# Design review: a minibinder for a putative restriction endonuclease domain-containing protein

Target sequence: MITTLSTENLPLVLQLSPAIAITDEQFFALCQLNRDYCLERNAKGELLIMSPTDLETGNRNAKLTQQLANWTDEDVSGIGFDSSTGFKLPNGANRSPDAAWMTLEKWNSLTEDQKIRFAPVCPDFVVEIRSPSDQLQSLQDKLQEYIDNGVKLGWLIDRKNRLVYIYRPQTEVECLENPDTVNGDPILSGFQLQMDKIW

Starting minibinder, 76 residues: GVRLDLERHGDRATLILDVDGKRSIITAPNNQHNIDLLATIIARFLRDHPQEDRNALADSYRENGIAQSVVEYARS

Structure prediction before any mutation:
Amino acid sequence: MITTLSTENLPLVLQLSPAIAITDEQFFALCQLNRDYCLERNAKGELLIMSPTDLETGNRNAKLTQQLANWTDEDVSGIGFDSSTGFKLPNGANRSPDAAWMTLEKWNSLTEDQKIRFAPVCPDFVVEIRSPSDQLQSLQDKLQEYIDNGVKLGWLIDRKNRLVYIYRPQTEVECLENPDTVNGDPILSGFQLQMDKIW
Amino acid sequence: GVRLDLERHGDRATLILDVDGKRSIITAPNNQHNIDLLATIIARFLRDHPQEDRNALADSYRENGIAQSVVEYARS
């Protein structure tokens, strides 16, 4: 009988080298043509193909994005991005965090052409919300990759276990158990994520 | 030339992509939807290849049981 795509079969990893070398332009075009899938490229150049997230995780991503956007509307120190945004990291990876933020200085340093493509810039802040299909270790590795590539603050939110892992440069990962709020200090000074809408 | 071969071994499949003598070996779950998706992605990357190459890829897709819609996509 029909086998369905399950969380155990994702992500699909496609190593196209040496037969095909994927350029940045080809990766961008592929994403534009396959909007039904979440696509990333890791530092080794492998293409990662992921399903859209489940309804519950999608709702929580929306609440996360809402809170970040509301804060940035009132505090004009930076600009926020939702889960559809792609970033080109210094190590060559193309990643799409669930939410991201960068300073206005960094944003204003981009050309208009760069702003309409996957930005060749590392955001200052990223968030990942663990979905039921995600393996915790894989997300922990991804958060560490972000930090290693210039992100200043990263949150990994594990809703199932009600844990928040906080990643900072040159600092051991902090783990908050069942917090009511998570604050962005000092990077997003004054931002506090209200966890009651995220759990 | 351009060709994809598919080998199925229980719950796993191996896609062997050859582009002008350069080979890539891709392991995937033996699931028709996933295999068709990978084949579609591969065909997209080869769109700038000559029609002869795209026809050969499409023929190899058909020979290996890739869904007809993907065969047609590869050829177009």
């Amino acid at each position: 009988m029909i086998t369905t795509l399950s969380t155990e079969n994702l992500p699909l990893v496609l190593q196209l080298s040496p037969a095909i070398a994927i350029t940045d332009e080809q990766f961008f075009a592929l994403c534009q043509l396959n909007r039904d899938y979440c696509l990333e490229r890791n530092a080794k150049g492998e293409l990662l193909i992921m399903s859209p997230t489940d309804l519950e995780t999608g709702n929580r991503n929306a609440k996360l994005t809402q809170q970040l956007a509301n804060w940035t509307d009132e505090d004009v120190s930076g600009i926020g991005f939702d889960s559809s945004t792609g970033f080109k990291l210094p190590n060559g990876a193309n990643r799409s965090p669930d939410a991201a933020w960068m300073t206005l200085e960094k944003w204003n340093s981009l050309t208009e052409d760069q702003k309409i493509r996957f930005a060749p810039v590392c955001p200052d802040f990223v968030v990942e919300i663990r979905s039921p299909s995600d393996q915790l270790q894989s997300l922990q590795d991804k958060l560490q990759e972000y930090i290693d590539n210039g992100v200043k603050l990263g949150w990994l939110i594990d809703r199932k276990n009600r844990l928040v892992y906080i990643y900072r440069p040159q600092t051991e990962v902090e783990c908050l158990e069942n917090p009511d709020t998570v604050n962005g200090d000092p990077i997003l000074s004054g931002f506090q994520l209200q966890m009651d809408k995220i759990w | 030339g351009v060709r994809l071969d598919l080998e199925r071994h229980g719950d796993r499949a191996t896609l062997i992509l050859d582009v002008d003598g350069k080979r890539s070996i891709i392991t995937a779950p033996n699931n028709q939807h996933n295999i068709d998706l990978l084949a579609t992605i591969i065909a997209r990357f080869l769109r700038d290849h000559p029609q002869e190459d795209r026809n050969a890829l499409a023929d190899s897709y058909r020979e290996n049981g890739i869904a007809q819609s993907v065969v047609e996509y590869a050829r177009s």

The site on this putative restriction endonuclease domain-containing protein was largely hydrophobic. The binder's third strand lay along target residues Leu12 to Ala19, while its first helix reached target Ile20, Leu30, Tyr37 and Ile49. All structures and binding outcomes here were computed, not measured.

Each variant was built on the best design so far, called the template. Residues belong to the binder unless marked as the target's.

## 1. Ile41 to Pro

Ile41, in the helix, rested against target Leu14, Leu30 and Ile49. Carrying proline there, the modelled complex appeared less stable than the template. The binder could not be placed reliably; proline probably distorted the helix and removed hydrophobic contact.

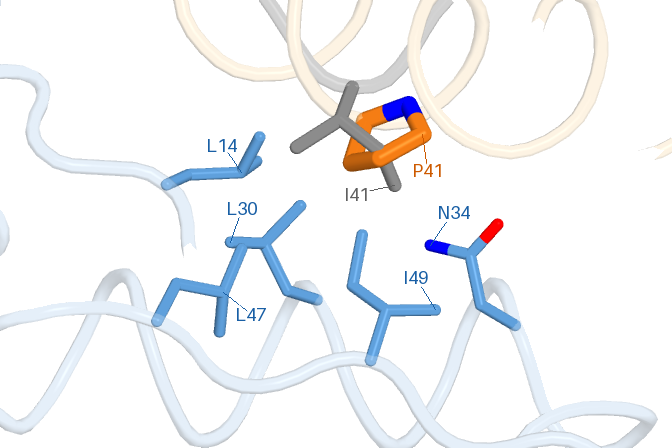
Ile41 to Pro, with the old side chain gray, the new one orange, and target residues including Leu14, Leu30 and Ile49 blue. Only one of the repeated predictions is pictured each time, with dashes for its possible hydrogen bonds; the text counts only contacts that most of the models share.

## 2. Ser24 to Tyr and Ile42 to Ser

Ser24, in the third strand, hydrogen-bonded to the target backbone at Leu16, Ser17 and Ala19; helical Ile42 grazed target Leu16 and Ile20. With both substitutions, predicted binding was weaker than the template's. No dependable pose emerged, leaving crowding by tyrosine and lost hydrophobic bulk at 42 both plausible.

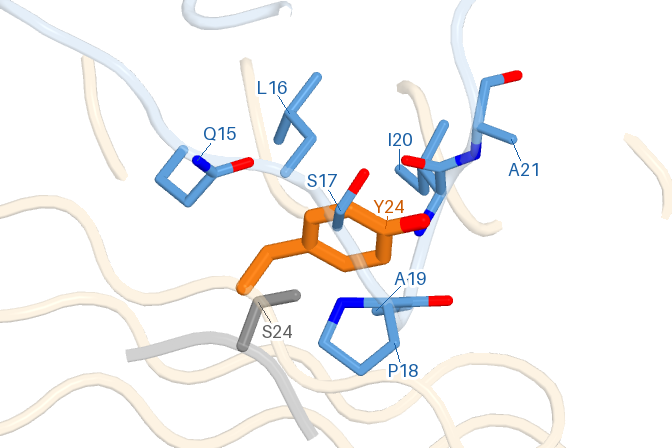
Ser24 to Tyr, overlaid on the template's pose beside target Gln15 to Ala21.

## 3. Leu37 to Phe and Leu46 to Phe

These helix leucines contacted target Tyr37 and Ile20, respectively. Against the template, the pair was computed to be equivalent. Phe37 additionally reached target Met1, Leu5 and Ile49, and Phe46 kept target Ile20. Packing lost at binder positions 34, 41 and 44 may have offset the additions. Neither substitution was kept.

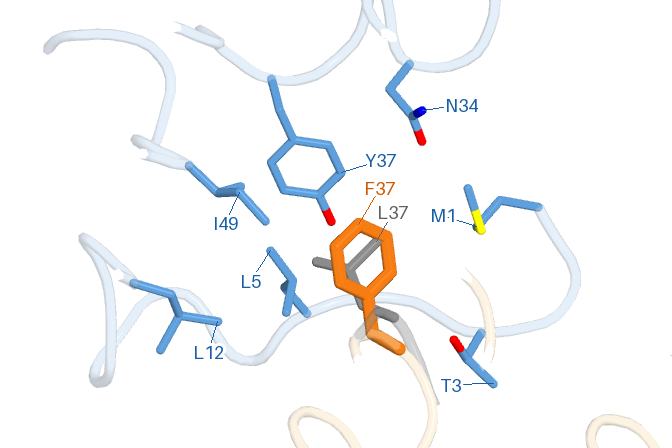
Leu37 to Phe among target Met1, Leu5, Tyr37 and Ile49.

## 4. Phe45 to Leu

Phe45, in the helix, sat against target Leu16, Ile20, Ile22, Gln26 and Leu30. The prediction for leucine read as a large gain in affinity, and this variant became the template. Leu45 retained target Ile20 and Ile22, and its backbone hydrogen-bonded to target Gln26. The smaller hydrophobic side chain probably let the helix seat better.

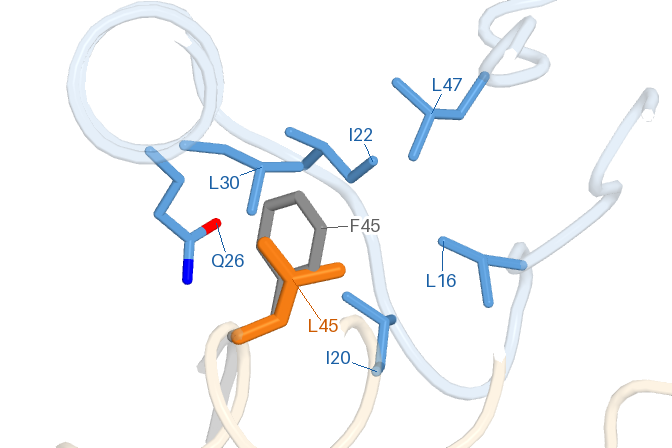
Phe45 to Leu near target Ile20, Ile22 and Gln26.

## 5. Ile26 to Ser

Ile26, in the third strand, leaned on target Leu14. The predicted consequence of serine was a gain in complex formation, and it was carried forward. Ser26 kept that contact and hydrogen-bonded to the backbone of target Gln15, while Ile42 and Leu45 gained packing. A small hydroxyl side chain likely suited this exposed target backbone.

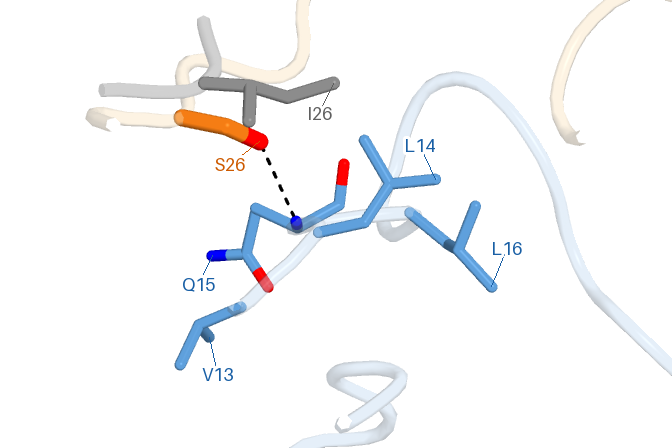
Ile26 to Ser beside target Leu14 and Gln15.

## 6. Ser26 to Glu

Ser26 touched target Leu14 and bonded to the target's Gln15 backbone. Carrying glutamate, the modelled complex appeared less stable than the template. Glu26 bonded to the target backbone at Gln15 and Leu16, but Ser24 lost its bonds to target Leu16 and Ser17. The longer, charged side chain may have displaced its neighbor.

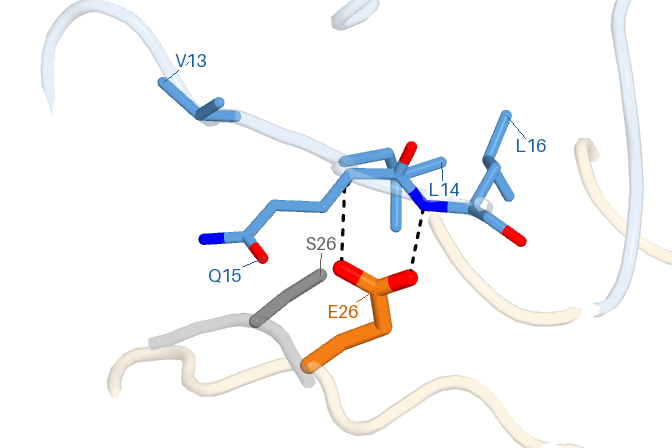
Ser26 to Glu beside target Leu14, Gln15 and Leu16.

## 7. Ser26 to Ile and Asn31 to Asp

Ser26 held the target's Gln15 backbone, while Asn31, in a loop, only brushed target Ser6. With both replaced, binding was predicted to be weaker than the template's. Ile26 lacked the hydrogen bond, and Asp31 merely grazed target Asn9. Variant 5 suggested that losing serine was responsible, though aspartate's effect was not isolated.

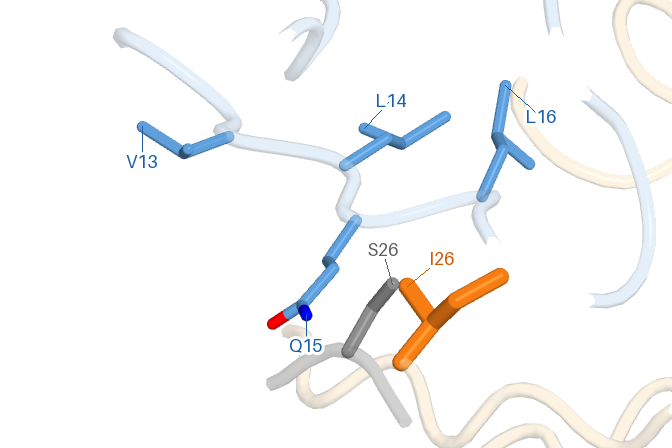
Ser26 to Ile along target Val13 to Leu16.

## 8. Thr27 to Glu and Asn34 to Phe

Thr27, in the third strand, skimmed target Val13, and helical Asn34 contacted target Leu12. Against the template, predicted binding was equivalent, and neither substitution was kept. Glu27 stayed peripheral, while Phe34 met target Leu5, Leu10 and Leu12. The contacts did not explain why broader packing brought no advantage.

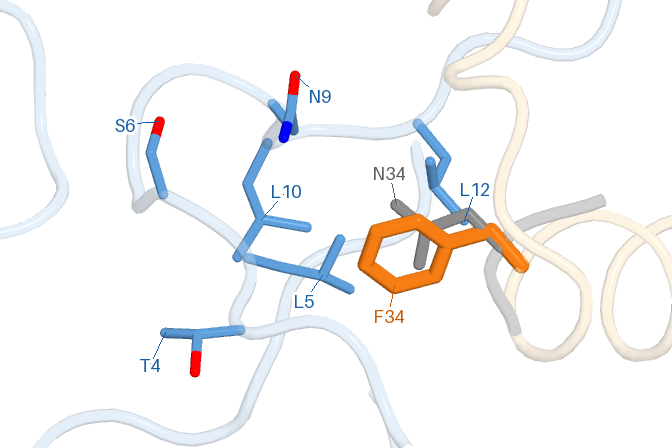
Asn34 to Phe near target Leu5, Leu10 and Leu12.

## 9. Ser26 to Tyr

Ser26 engaged target Leu14 and Gln15. The prediction for tyrosine pointed to a large loss in affinity. Tyr26 still touched target Leu14 but lacked the backbone bond, and Ser24 and Ile42 lost packing. The ring was probably too bulky for this close approach.

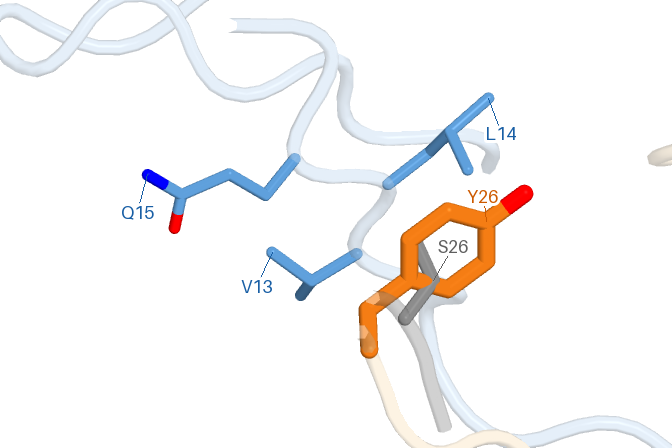
Ser26 to Tyr beside target Val13, Leu14 and Gln15.

## 10. Arg23 to Glu

Arg23, in the third strand, made only glancing contact with target Ser17, Pro18 and Ala19. Glutamate made no real difference to computed complex formation, and the template stood. Glu23 was equally peripheral, suggesting that charge mattered little here.

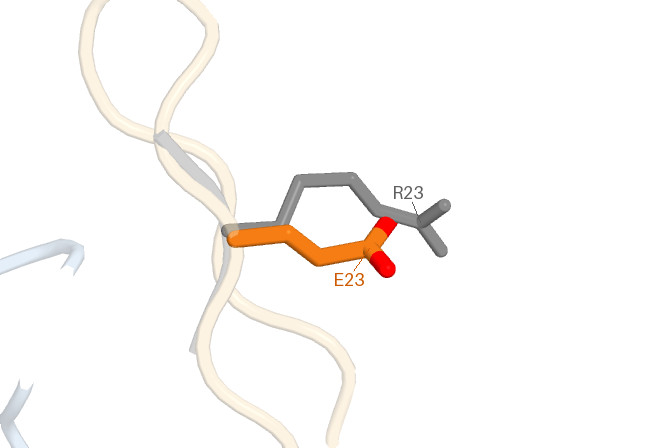
Arg23 to Glu, with no target residue near enough to draw.

## 11. Leu17 to Val and Ser26 to Leu

Leu17, in the second strand, covered target Ala19 and Ile20; Ser26 met target Leu14 and Gln15. Carrying both substitutions, the modelled complex appeared far less stable than the template. Val17 no longer reached target Ile20, and Leu26 contacted target Leu16 without a hydrogen bond. Either change could have contributed, although larger residues at 26 had consistently fared worse.

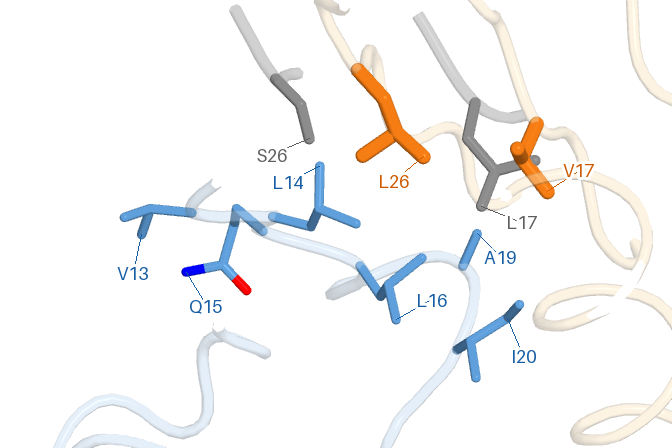
Ser26 to Leu and Leu17 to Val near target Leu14, Leu16, Ala19 and Ile20.

## 12. Arg23 to Lys and Leu46 to Ala

Arg23 skirted target Ser17 to Ala19, and Leu46 rested on target Ile20. With lysine and alanine in place, predicted binding was about the same, so the template stayed. Lys23 remained marginal, and Ala46 had no persistent target contact, suggesting that Leu46's packing was dispensable.

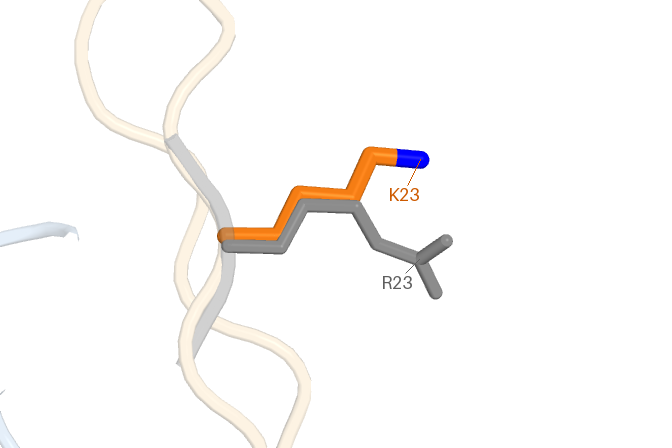
Arg23 to Lys, with no target residue within drawing range.

## 13. Leu46 to Pro

Leu46 touched target Ile20 from the helix. Against the template, proline was computed to be equivalent and was not kept. Pro46 only brushed target Ile22 and Gln26, while Val19 picked up target Ile20, perhaps compensating. This position seemed more forgiving than 41.

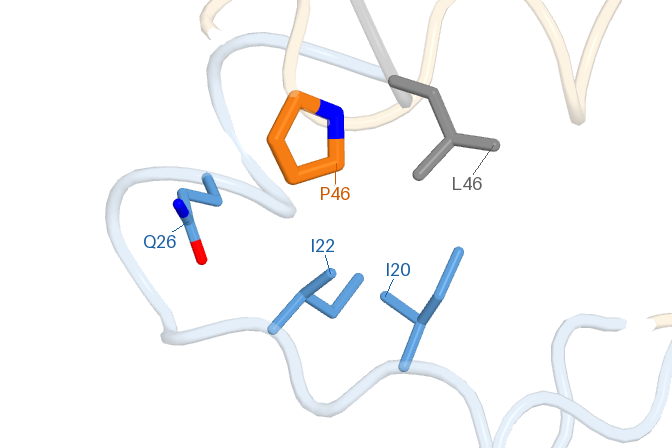
Leu46 to Pro near target Ile20, Ile22 and Gln26, with the template overlaid on the new pose.

## 14. Leu38 to Ile and Arg44 to Gln

In the helix, Leu38 contacted target Leu12 and Leu14, and Arg44 lay against target Leu30. The prediction read as a probable gain in affinity, and both substitutions entered the template. Ile38 kept the same partners, while Gln44 touched target Leu30 and Leu33 and hydrogen-bonded to target Asn34. Elsewhere, His33 bonded to target Tyr37, and Ser24 exchanged backbone bonds at target Ser17 and Ala19 for target Gln15. Glutamine's amide offered a plausible explanation, but neither substitution was tested alone.

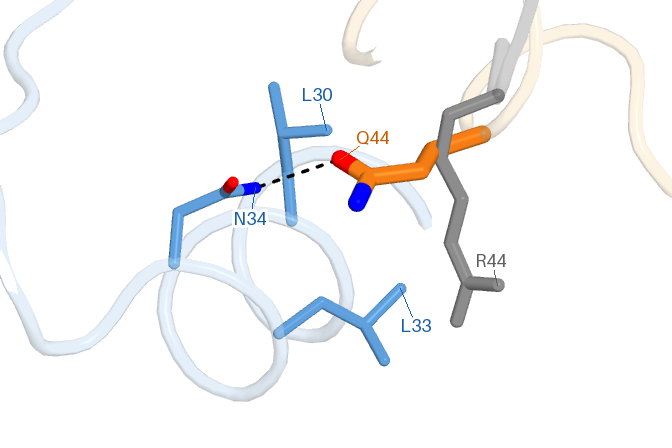
Arg44 to Gln beside target Leu30, Leu33 and Asn34.

## 15. Ser24 to Gly and Ile41 to Met

Ser24 bonded to the target backbone at Gln15 and Leu16; Ile41 contacted target Leu30 and Ile49. The pair left predicted complex formation essentially unchanged and was not adopted. Gly24 lost the bonds, while Met41 additionally reached target Asn34 and Leu39, so opposing effects may have cancelled.

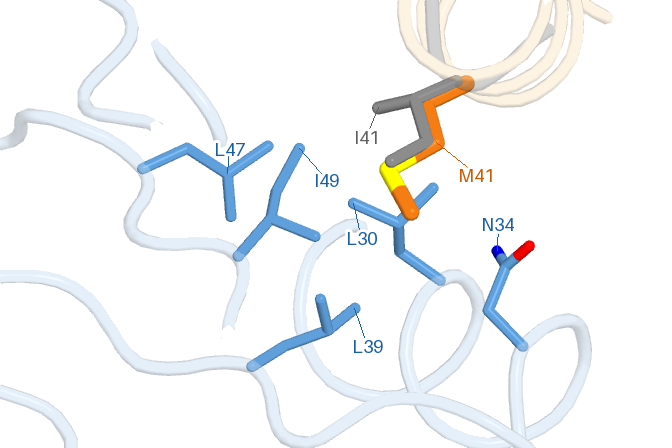
Ile41 to Met among target Leu30, Asn34, Leu39 and Ile49.

## 16. Arg23 to Met and Gln44 to Asn

Arg23 grazed target Ser17 to Ala19, while Gln44 engaged target Leu30, Leu33 and Asn34. Carrying both substitutions, the modelled complex appeared less stable than the template. Met23 stayed peripheral, and Asn44 lost the hydrogen bond and close packing. Since position 23 had tolerated other changes, the shorter amide was the likelier cause.

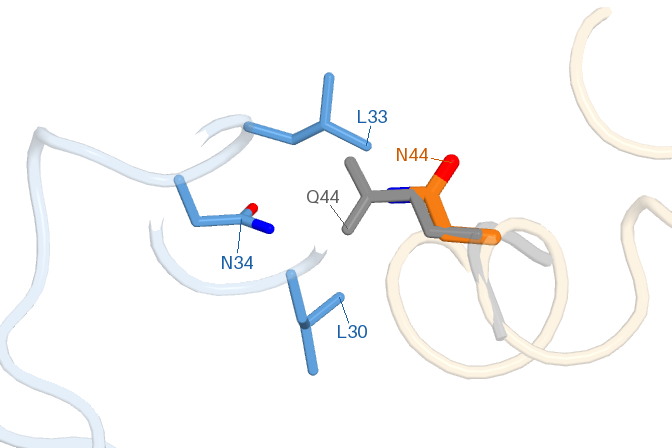
Gln44 to Asn beside target Leu30, Leu33 and Asn34.

## The best design and what the predictions favored

Variant 14 ranked best, with predicted binding far better than the start's and a confidently modelled interface. It carried Ile26 to Ser, Leu38 to Ile, Arg44 to Gln and Phe45 to Leu.

Final sequence: GVRLDLERHGDRATLILDVDGKRSISTAPNNQHNIDLIATIIAQLLRDHPQEDRNALADSYRENGIAQSVVEYARS

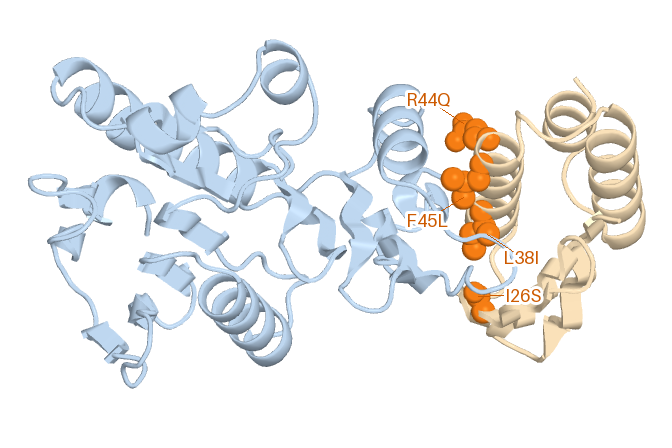
The final complex, with the target pale blue, the binder pale orange and side chains differing from the start as orange spheres.

The predictions favored an aliphatic helix face: Ile38 against target Leu12 and Leu14, Ile41 against target Leu30 and Ile49, and especially leucine rather than phenylalanine at 45, against target Ile20 and Ile22. Beside it they favored polar residues of suitable length: a small serine at 26 for the target's Gln15 backbone and, less certainly, glutamine at 44 to reach target Asn34.

They disfavored larger residues at 26 and proline at 41. Tyr24, Ser42, Val17 and Asn44 were suspect, though seen only in paired substitutions. Positions 23 and 46 appeared permissive, and variants adding aromatic contact at 34 or 37 brought no predicted benefit.